# An antibody Fv against ferrous iron transport protein A

The target is ferrous iron transport protein A from Bacillaceae.

Target sequence (residues cited without a prefix): MNLMDLELGEHAVIKDMSRMNKWLQQRLIQMGIRNNSKIYVKNRLPFGGPCMLDCEGQCLSIRNKDARCLEVERLSCK

Starting Fv (heavy chain H: and light chain L:, each numbered sequentially): VH: QVQLVESGPEMRKPGESLKISCKTSGYDFSWYVYAWVRQLPGKGLQWMGIINPEEGIIRYHPSVQGHVTMSTDSSLTTAYLQWSSLKASDTGIYYCARLDHDLFSGEVGFSWGQGTLVTVSS VL: DIQLTQSPDSLAVSLGERATINCKSSQSLPNSKYYKNPFAWYQHKSGQPPKLLFFWVSNRLSGVSDRFSGSGSGTDFTLTIDNLQAEDVALYYCQHVSENSMNFGQGTKLEIK

Backbone model:
Amino acid sequence: MNLMDLELGEHAVIKDMSRMNKWLQQRLIQMGIRNNSKIYVKNRLPFGGPCMLDCEGQCLSIRNKDARCLEVERLSCK
Amino acid sequence: QVQLVESGPEMRKPGESLKISCKTSGYDFSWYVYAWVRQLPGKGLQWMGIINPEEGIIRYHPSVQGHVTMSTDSSLTTAYLQWSSLKASDTGIYYCARLDHDLFSGEVGFSWGQGTLVTVSS
Amino acid sequence: DIQLTQSPDSLAVSLGERATINCKSSQSLPNSKYYKNPFAWYQHKSGQPPKLLFFWVSNRLSGVSDRFSGSGSGTDFTLTIDNLQAEDVALYYCQHVSENSMNFGQGTKLEIK
Repeated sequence: MNLMDLELGEHAVIKDMSRMNKWLQQRLIQMGIRNNSKIYVKNRLPFGGPCMLDCEGQCLSIRNKDARCLEVERLSCK
Repeated sequence: QVQLVESGPEMRKPGESLKISCKTSGYDFSWYVYAWVRQLPGKGLQWMGIINPEEGIIRYHPSVQGHVTMSTDSSLTTAYLQWSSLKASDTGIYYCARLDHDLFSGEVGFSWGQGTLVTVSS
Repeated sequence: DIQLTQSPDSLAVSLGERATINCKSSQSLPNSKYYKNPFAWYQHKSGQPPKLLFFWVSNRLSGVSDRFSGSGSGTDFTLTIDNLQAEDVALYYCQHVSENSMNFGQGTKLEIK
């Protein structure tokens, strides 16, 4: 599943960033964000605008095109 | 910061056509949401329409639906607002805006054009 | 479609005092598990483009003085400006954003008394 499939506040982990824009991948890695980093969607901007995220306590936003390329796995709560 | 440069002031007569433009800088033009907001004389801000080229989303304010057309040209990185037949009541200032986001901070904002004065009179 | 009514239409406040601008929506802001409708405040000075002050009711943008605060819930929303300064003279607008619209309130003119 990708980041666009998450509900607001639903926690997940990053599974694969490799399909994202190379510049964006490098920026995320420089921020310490990698596979298995914890992520959740804080808000979505209107009219198909970008997703606003928390990733390991950092606030960031990414375009829906990039969010569709970010593979995630829901954290299953037992 | 992206720069939004609107086309210059326009003077027209009622019934004439007009197309104004909003040239943007930078990459990834079609990934952003663009809006047109106007201020008519003695009135407040009124949204006219919103367009997201990547998602194919177009929304018009009911008061301008059928009166104006929004469009974009990704190769020219430009958003457009167009009238087929201007009315004197269209006189006002027209702002384009882009819904921005900062990758690093996650902050949301708008980049605004400088405004285009449109004057429609006999 | 959600309509916004601001009060007052105009307001004069002495320097250093508190200005309060209210915005009432025609219905509670709709939300879903995927999306929260933005509610925003704008400052508009003559000859300049509008300036976004708050998004999602109370989320202040960087570069906006901490003298400004946004609050509210249900149908009642408030912009408060503490310690009013001369540069705060402007028109102020609330805005609600849905999937189909981004309606502004009618505006409130703020002046120095």

All structures and effects on binding described here are computational predictions, not measurements.

## CDR-H3 and the surrounding loops

The first step, H:D102E, is predicted to strengthen binding. This CDR-H3 residue only grazes S61 as either aspartate or glutamate, so its own contacts do not explain the gain. Elsewhere, H:F104 reaches L28 and L60 and H:W31 meets W23, although some contacts with P46 and G48 lapse. The longer side chain may help indirectly, by changing how the loop settles. The mutant becomes the parent sequence.

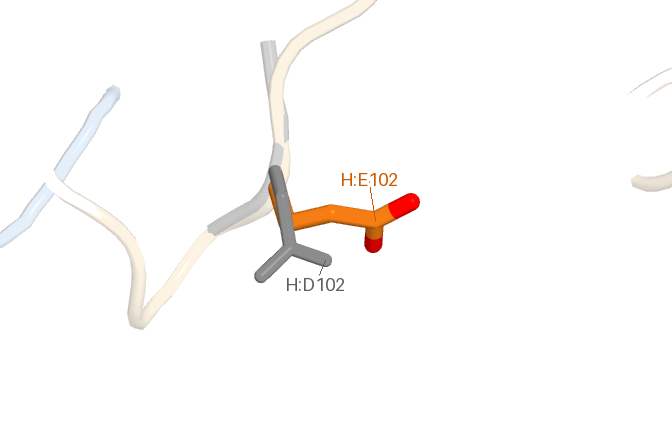
H:D102E, with the old side chain in gray and the new one in orange; target residues, blue in the close-ups, are too distant to be drawn here. Each close-up shows one of several predicted models, with close polar atoms joined by dashes; the text follows the consensus of the predictions, so the two can differ.

L:Y35A, in CDR-L1, has a negative predicted effect and is discarded. The tyrosine lies only loosely against L8 and R44, and alanine remains similarly peripheral. Farther away, H:R59 loses F47, H:L103 loses L24 and H:W31 exchanges W23 for I62. A bulky residue here may help position the antibody even without close contact of its own.

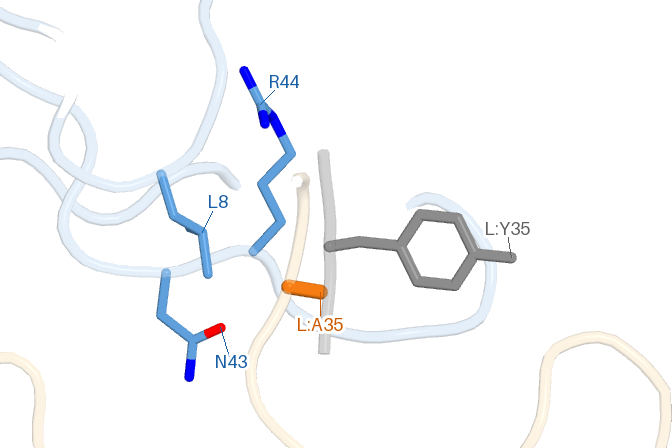
L:Y35A beside target residues L8, N43 and R44.

With H:W31D/H:N52R/H:F104S, the Fv is less likely to bind, by the model, and the parent sequence stands. In CDR-H1, H:D31 forms a salt bridge with R63 but gives up the tryptophan's contact with W23. In CDR-H2, H:R52 keeps the hydrogen bond to the F47 backbone and adds one to G49. H:S104, however, abandons the patch formed by R27, L28, M31 and L60, and salt bridges to R68 and E7 disappear elsewhere. The new polar contacts seem not to repay these losses, though no single mutation can be blamed.

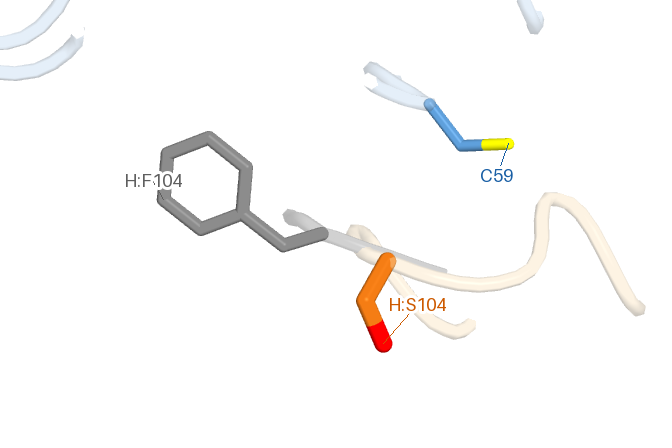
H:F104S near C59, with the old binder superimposed on the new pose.

The CDR-H3 pair H:H101Y/H:G106S is predicted to be advantageous and is carried forward. Tyrosine retains the histidine's contact with P50 and extends to S61, while serine rests against C59, which glycine hardly reached. Both plausibly fill space along the target's strands, and serine may also restrain the loop. Their contributions cannot be separated.

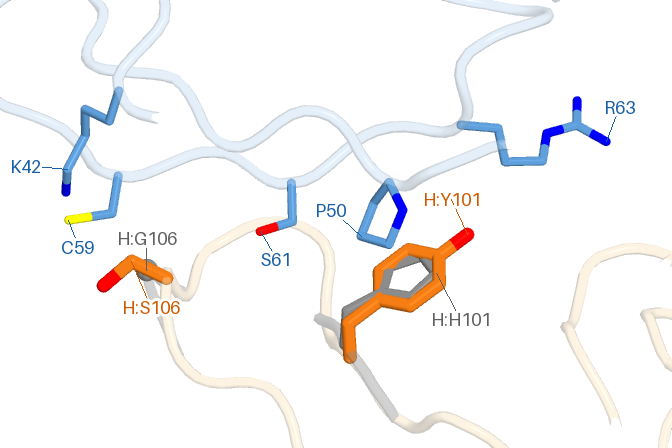
H:H101Y/H:G106S with K42, P50, C59, S61 and R63 of the target.

## The surface around L45 and F47

The model predicts stronger binding for H:D28G/H:I50A/L:W56F, which becomes the new parent sequence. H:28 has no stable target contact before or after, and H:A50 touches F47 as isoleucine did. In CDR-L2, phenylalanine keeps the tryptophan's contacts with L45 and M52 but drops N43. H:N52 regains a hydrogen bond to the G48 backbone, while H:E54 loses its salt bridge to K65. Smaller side chains may let this hydrophobic ridge seat more comfortably, but the contacts single out no cause.

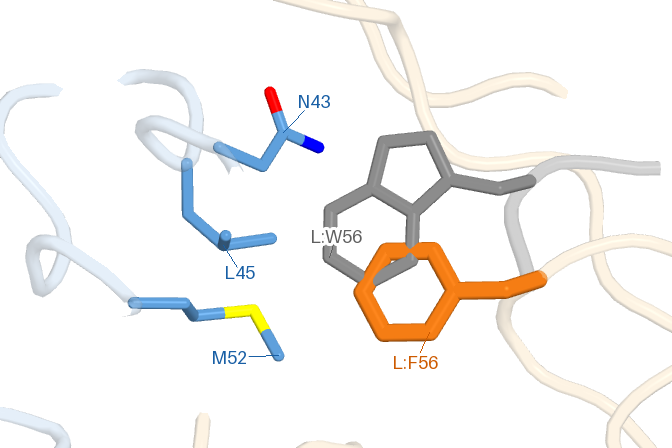
L:W56F against N43, L45 and M52.

H:N52L/L:Y35M/L:S101N leaves predicted binding essentially unchanged and is not adopted. Leucine trades the asparagine's hydrogen bonds to the F47 and G48 backbone for nonpolar contact with G48. Methionine spreads from R44 to L45 and P46, and L:101, in CDR-L3, stays at the fringe of F47. Added packing may offset the lost hydrogen bonds. Read alongside the alanine variant, this suggests that L:35 benefits from bulk but need not be aromatic.

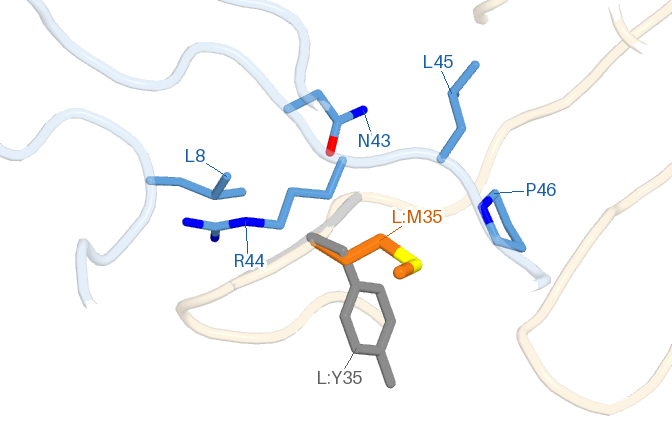
L:Y35M with L8, N43, R44, L45 and P46.

## The helical patch and the light-chain edge

H:I57Y/H:L103D/L:K33H is predicted to weaken binding, so it is set aside. H:Y57 adds G48 to the existing F47 contact, and L:H33 preserves the lysine's contacts with E7 and L8, although neighbouring L:Y34 shifts from L6 and E7 toward M4 and R44. H:D103 keeps its backbone hydrogen bond with S61 but leaves W23 and L24 for a salt bridge with R27, and H:F104 loses L28. Uncovering this hydrophobic surface is a plausible cost, though it is not isolated here.

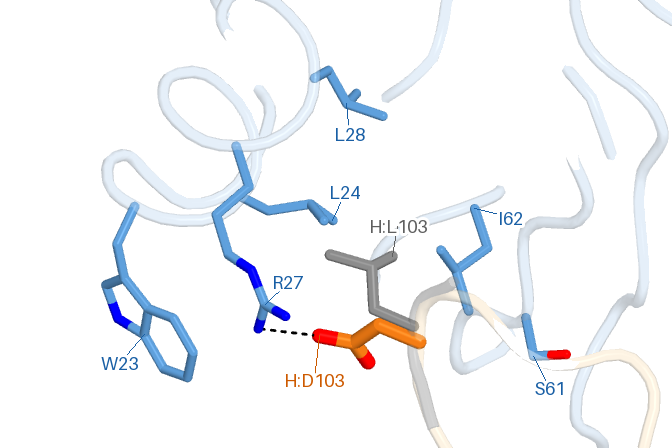
H:L103D among W23, L24, R27, L28, S61 and I62.

In CDR-L3, L:S98N/L:E99D is predicted to be tolerated, without a gain that would displace the parent sequence. Both original residues merely skirt P46 and F47. L:N98 does the same, whereas L:D99 contacts P46 and hydrogen-bonds to the F47 backbone. At an exposed edge, such a bond may be worth little more than the bonds to water it replaces.

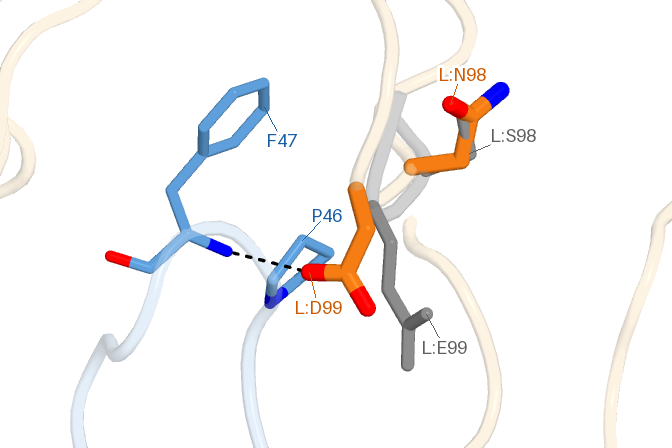
L:S98N/L:E99D beside P46 and F47.

## The centre of the interface

The predicted effect of H:Y101H/H:E102L/L:P38D is strongly negative, and the variant is dropped. The restored histidine still touches P50, reaches L45 and hydrogen-bonds to S61, while H:L102 is as marginal as the glutamate was. In CDR-L1, proline lay against L45 and P46, but aspartate makes no lasting contact. CDR-H2 also loses contacts with F47, G48 and K65. Replacing a rigid, nonpolar residue with a charge beside the ridge could be costly, but the step also alters two positions changed in earlier gains.

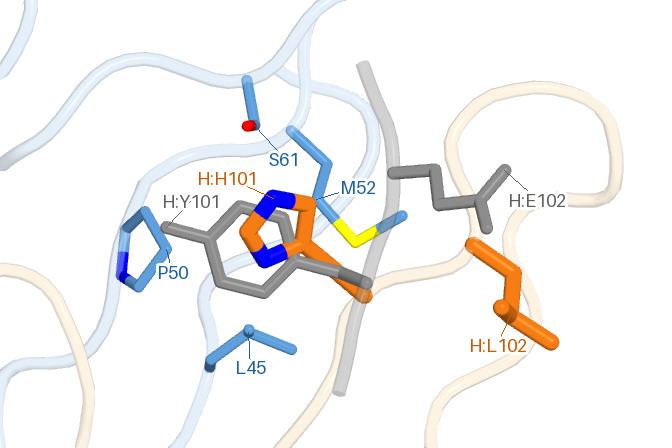
H:Y101H/H:E102L with L45, P50, M52 and S61, the old binder being overlaid on the new pose.

H:L99Y/H:Y101T/L:V97Y is predicted to be severely damaging and is not retained. H:Y99 contacts L45 as leucine did, and L:Y97 adds L45 to the valine's contact with P46. H:T101 holds P50 but no longer reaches S61. Meanwhile, L:P38 loses P46 and the framework residue L:F55 loses L45. The two new rings may crowd an already well-enclosed ridge, with the shorter threonine possibly adding to the penalty.

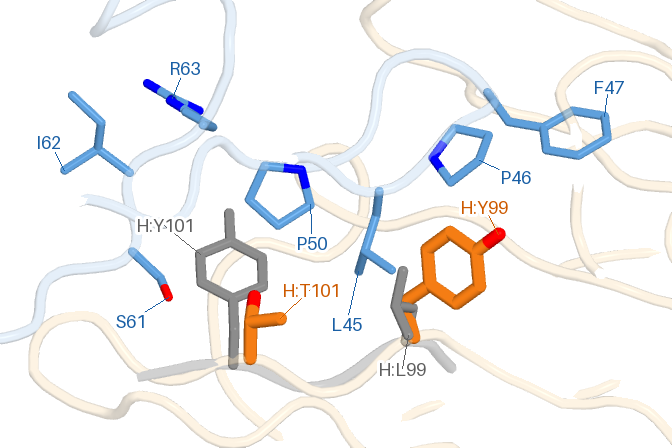
H:L99Y/H:Y101T with L45, P46, F47, P50, S61, I62 and R63.

## The CDR-H3 tip and the rim

On its own, H:F104D is neutral for predicted binding, and the parent sequence is kept. The ring's packing against R27, L28, M31 and L60 gives way to a salt bridge with R27. This patch therefore appears to accept either hydrophobic cover or a complementary charge. The serine tried earlier offered neither.

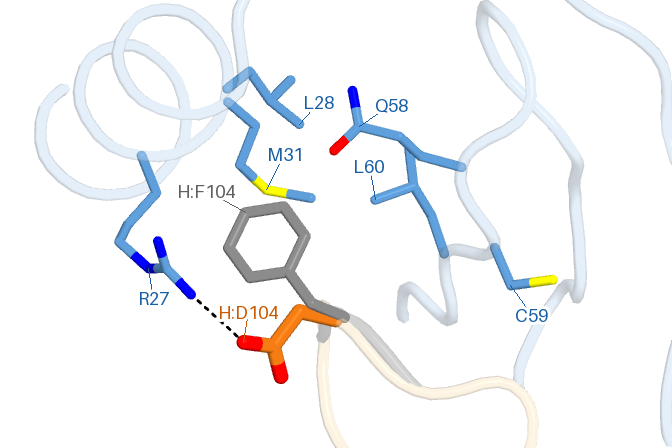
H:F104D with R27, L28, M31, Q58, C59 and L60.

H:Y101F/H:S105Q makes the antibody less likely to bind, by the model, and is not carried forward. Phenylalanine keeps P50 and S61 and adds R63, while H:Q105 gains a backbone-to-backbone hydrogen bond with S61. The loop tip rearranges, however: H:F104 takes over both the L24 contact and the S61 backbone bond from H:L103, and H:E54 leaves R63. Either the missing hydroxyl or the larger residue at H:105 could underlie a less favorable fit.

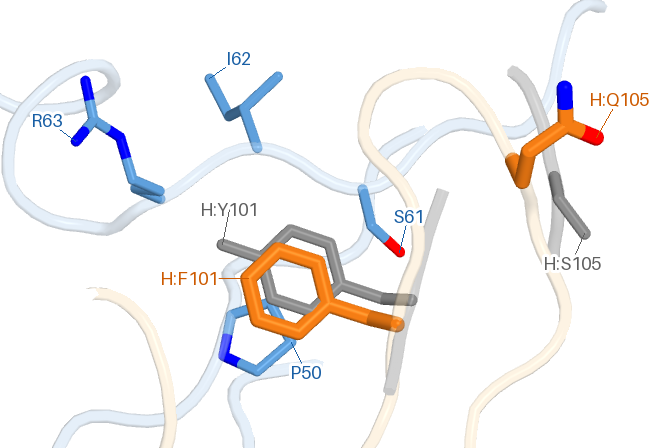
H:Y101F/H:S105Q near P50, S61, I62 and R63.

Predicted binding is indifferent to L:S101D, so the parent sequence stays. Serine only brushes F47, aspartate makes no stable contact, and the accompanying loss of contact between H:E55 and G48 carries no evident penalty. As with the earlier asparagine, the position seems to contribute little.

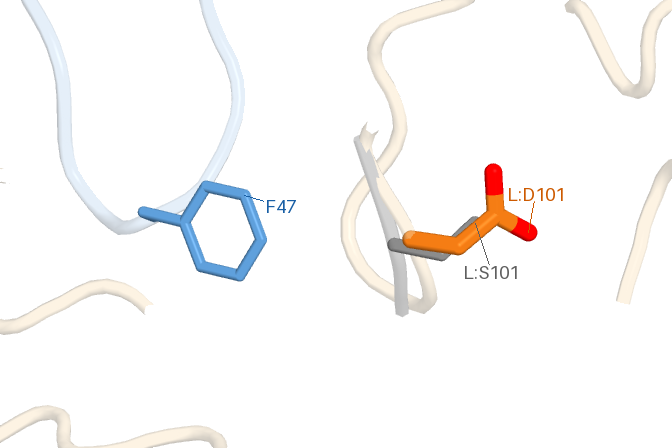
L:S101D and target residue F47.

Weaker binding is predicted for H:E55D/H:F104W, which is discarded. Tryptophan keeps the phenylalanine's contacts and adds I33. In CDR-H2, the shorter aspartate loses both G48 and the salt bridge to R68, and H:N52 loses its hydrogen bonds to the target backbone. The glutamate's reach may be what matters, although the larger ring could also displace the antibody.

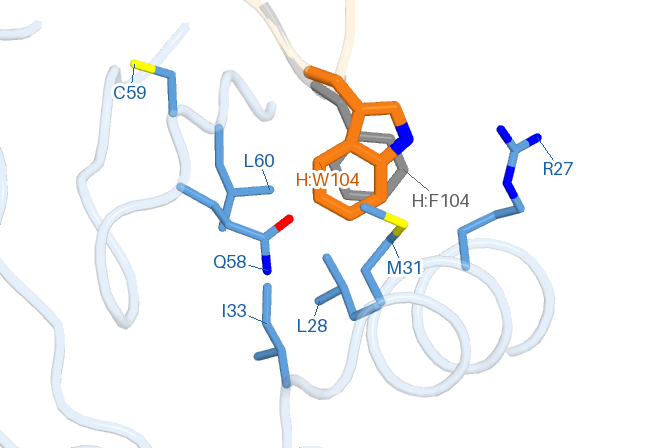
H:F104W with R27, L28, M31, I33, Q58, C59 and L60.

## Lysine at the centre and at the edge

H:L99K is predicted to be damaging and is not kept. Lysine hydrogen-bonds to the backbone of P46 and G49 but forfeits the leucine's packing against L45, and H:N52 loses its bond to G48. Placing a charge in this nonpolar setting probably costs more than the new bonds return. Together with the tyrosine variant, this points to a preference for a medium-sized aliphatic residue.

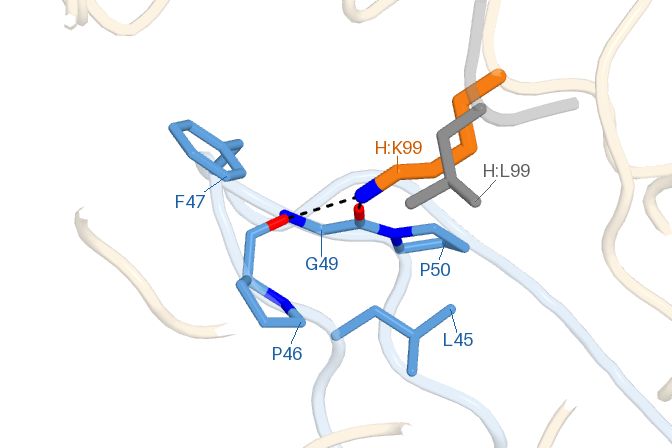
H:L99K with L45, P46, F47, G49 and P50.

L:K33M has no appreciable predicted effect and does not replace the parent sequence. Like lysine, methionine lies against E7 and forms a backbone hydrogen bond with L8. The positive charge thus seems dispensable, despite the acidic neighbour.

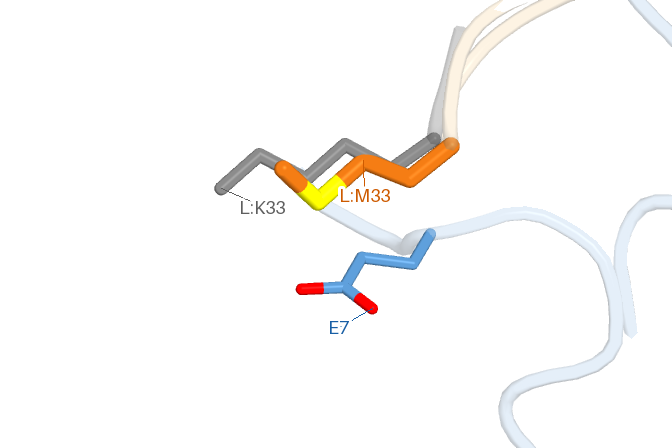
L:K33M beside E7.

## What the target wants from a binder

The best design carries H:D28G/H:I50A/H:H101Y/H:D102E/H:G106S/L:W56F. It is predicted to bind much more strongly than the starting Fv, with a confidently modelled interface.

Final sequence: VH: QVQLVESGPEMRKPGESLKISCKTSGYGFSWYVYAWVRQLPGKGLQWMGAINPEEGIIRYHPSVQGHVTMSTDSSLTTAYLQWSSLKASDTGIYYCARLDYELFSSEVGFSWGQGTLVTVSS VL: DIQLTQSPDSLAVSLGERATINCKSSQSLPNSKYYKNPFAWYQHKSGQPPKLLFFFVSNRLSGVSDRFSGSGSGTDFTLTIDNLQAEDVALYYCQHVSENSMNFGQGTKLEIK

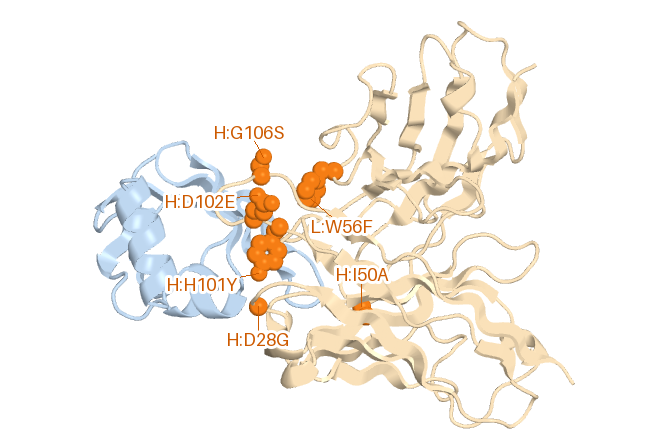
The final complex, with the target in pale blue, the Fv in pale orange and side chains that differ from the start as orange spheres.

The predictions favor a close, nonpolar fit around the ridge of L45, P46 and F47, together with nearby M52. Leucine at H:99, proline at L:38, valine at L:97, phenylalanine at L:56 and alanine at H:50 supply it, with a bulky residue at L:35 alongside. Charges and additional large rings at H:99, L:38 or L:97 are best avoided, although only H:L99K was tested alone.

Along P50, C59 and S61, the favored CDR-H3 has tyrosine at H:101, glutamate at H:102 and serines at H:105 and H:106, with backbone hydrogen bonds to S61. On the helical patch, leucine at H:103 covers W23 and L24, while H:104 can be either phenylalanine or an aspartate paired with R27. In CDR-H2, the preferred design keeps H:N52 at the F47 and G48 backbone, and glutamates H:E54 and H:E55 within reach of R63 and R68. Most of these preferences are inferred from combined mutations.

The edge positions L:33, L:98, L:99 and L:101 tolerate some substitution but show no predicted gain. Throughout, an extra hydrogen bond or salt bridge is no guarantee of stronger predicted binding, particularly when it displaces packing on the ridge.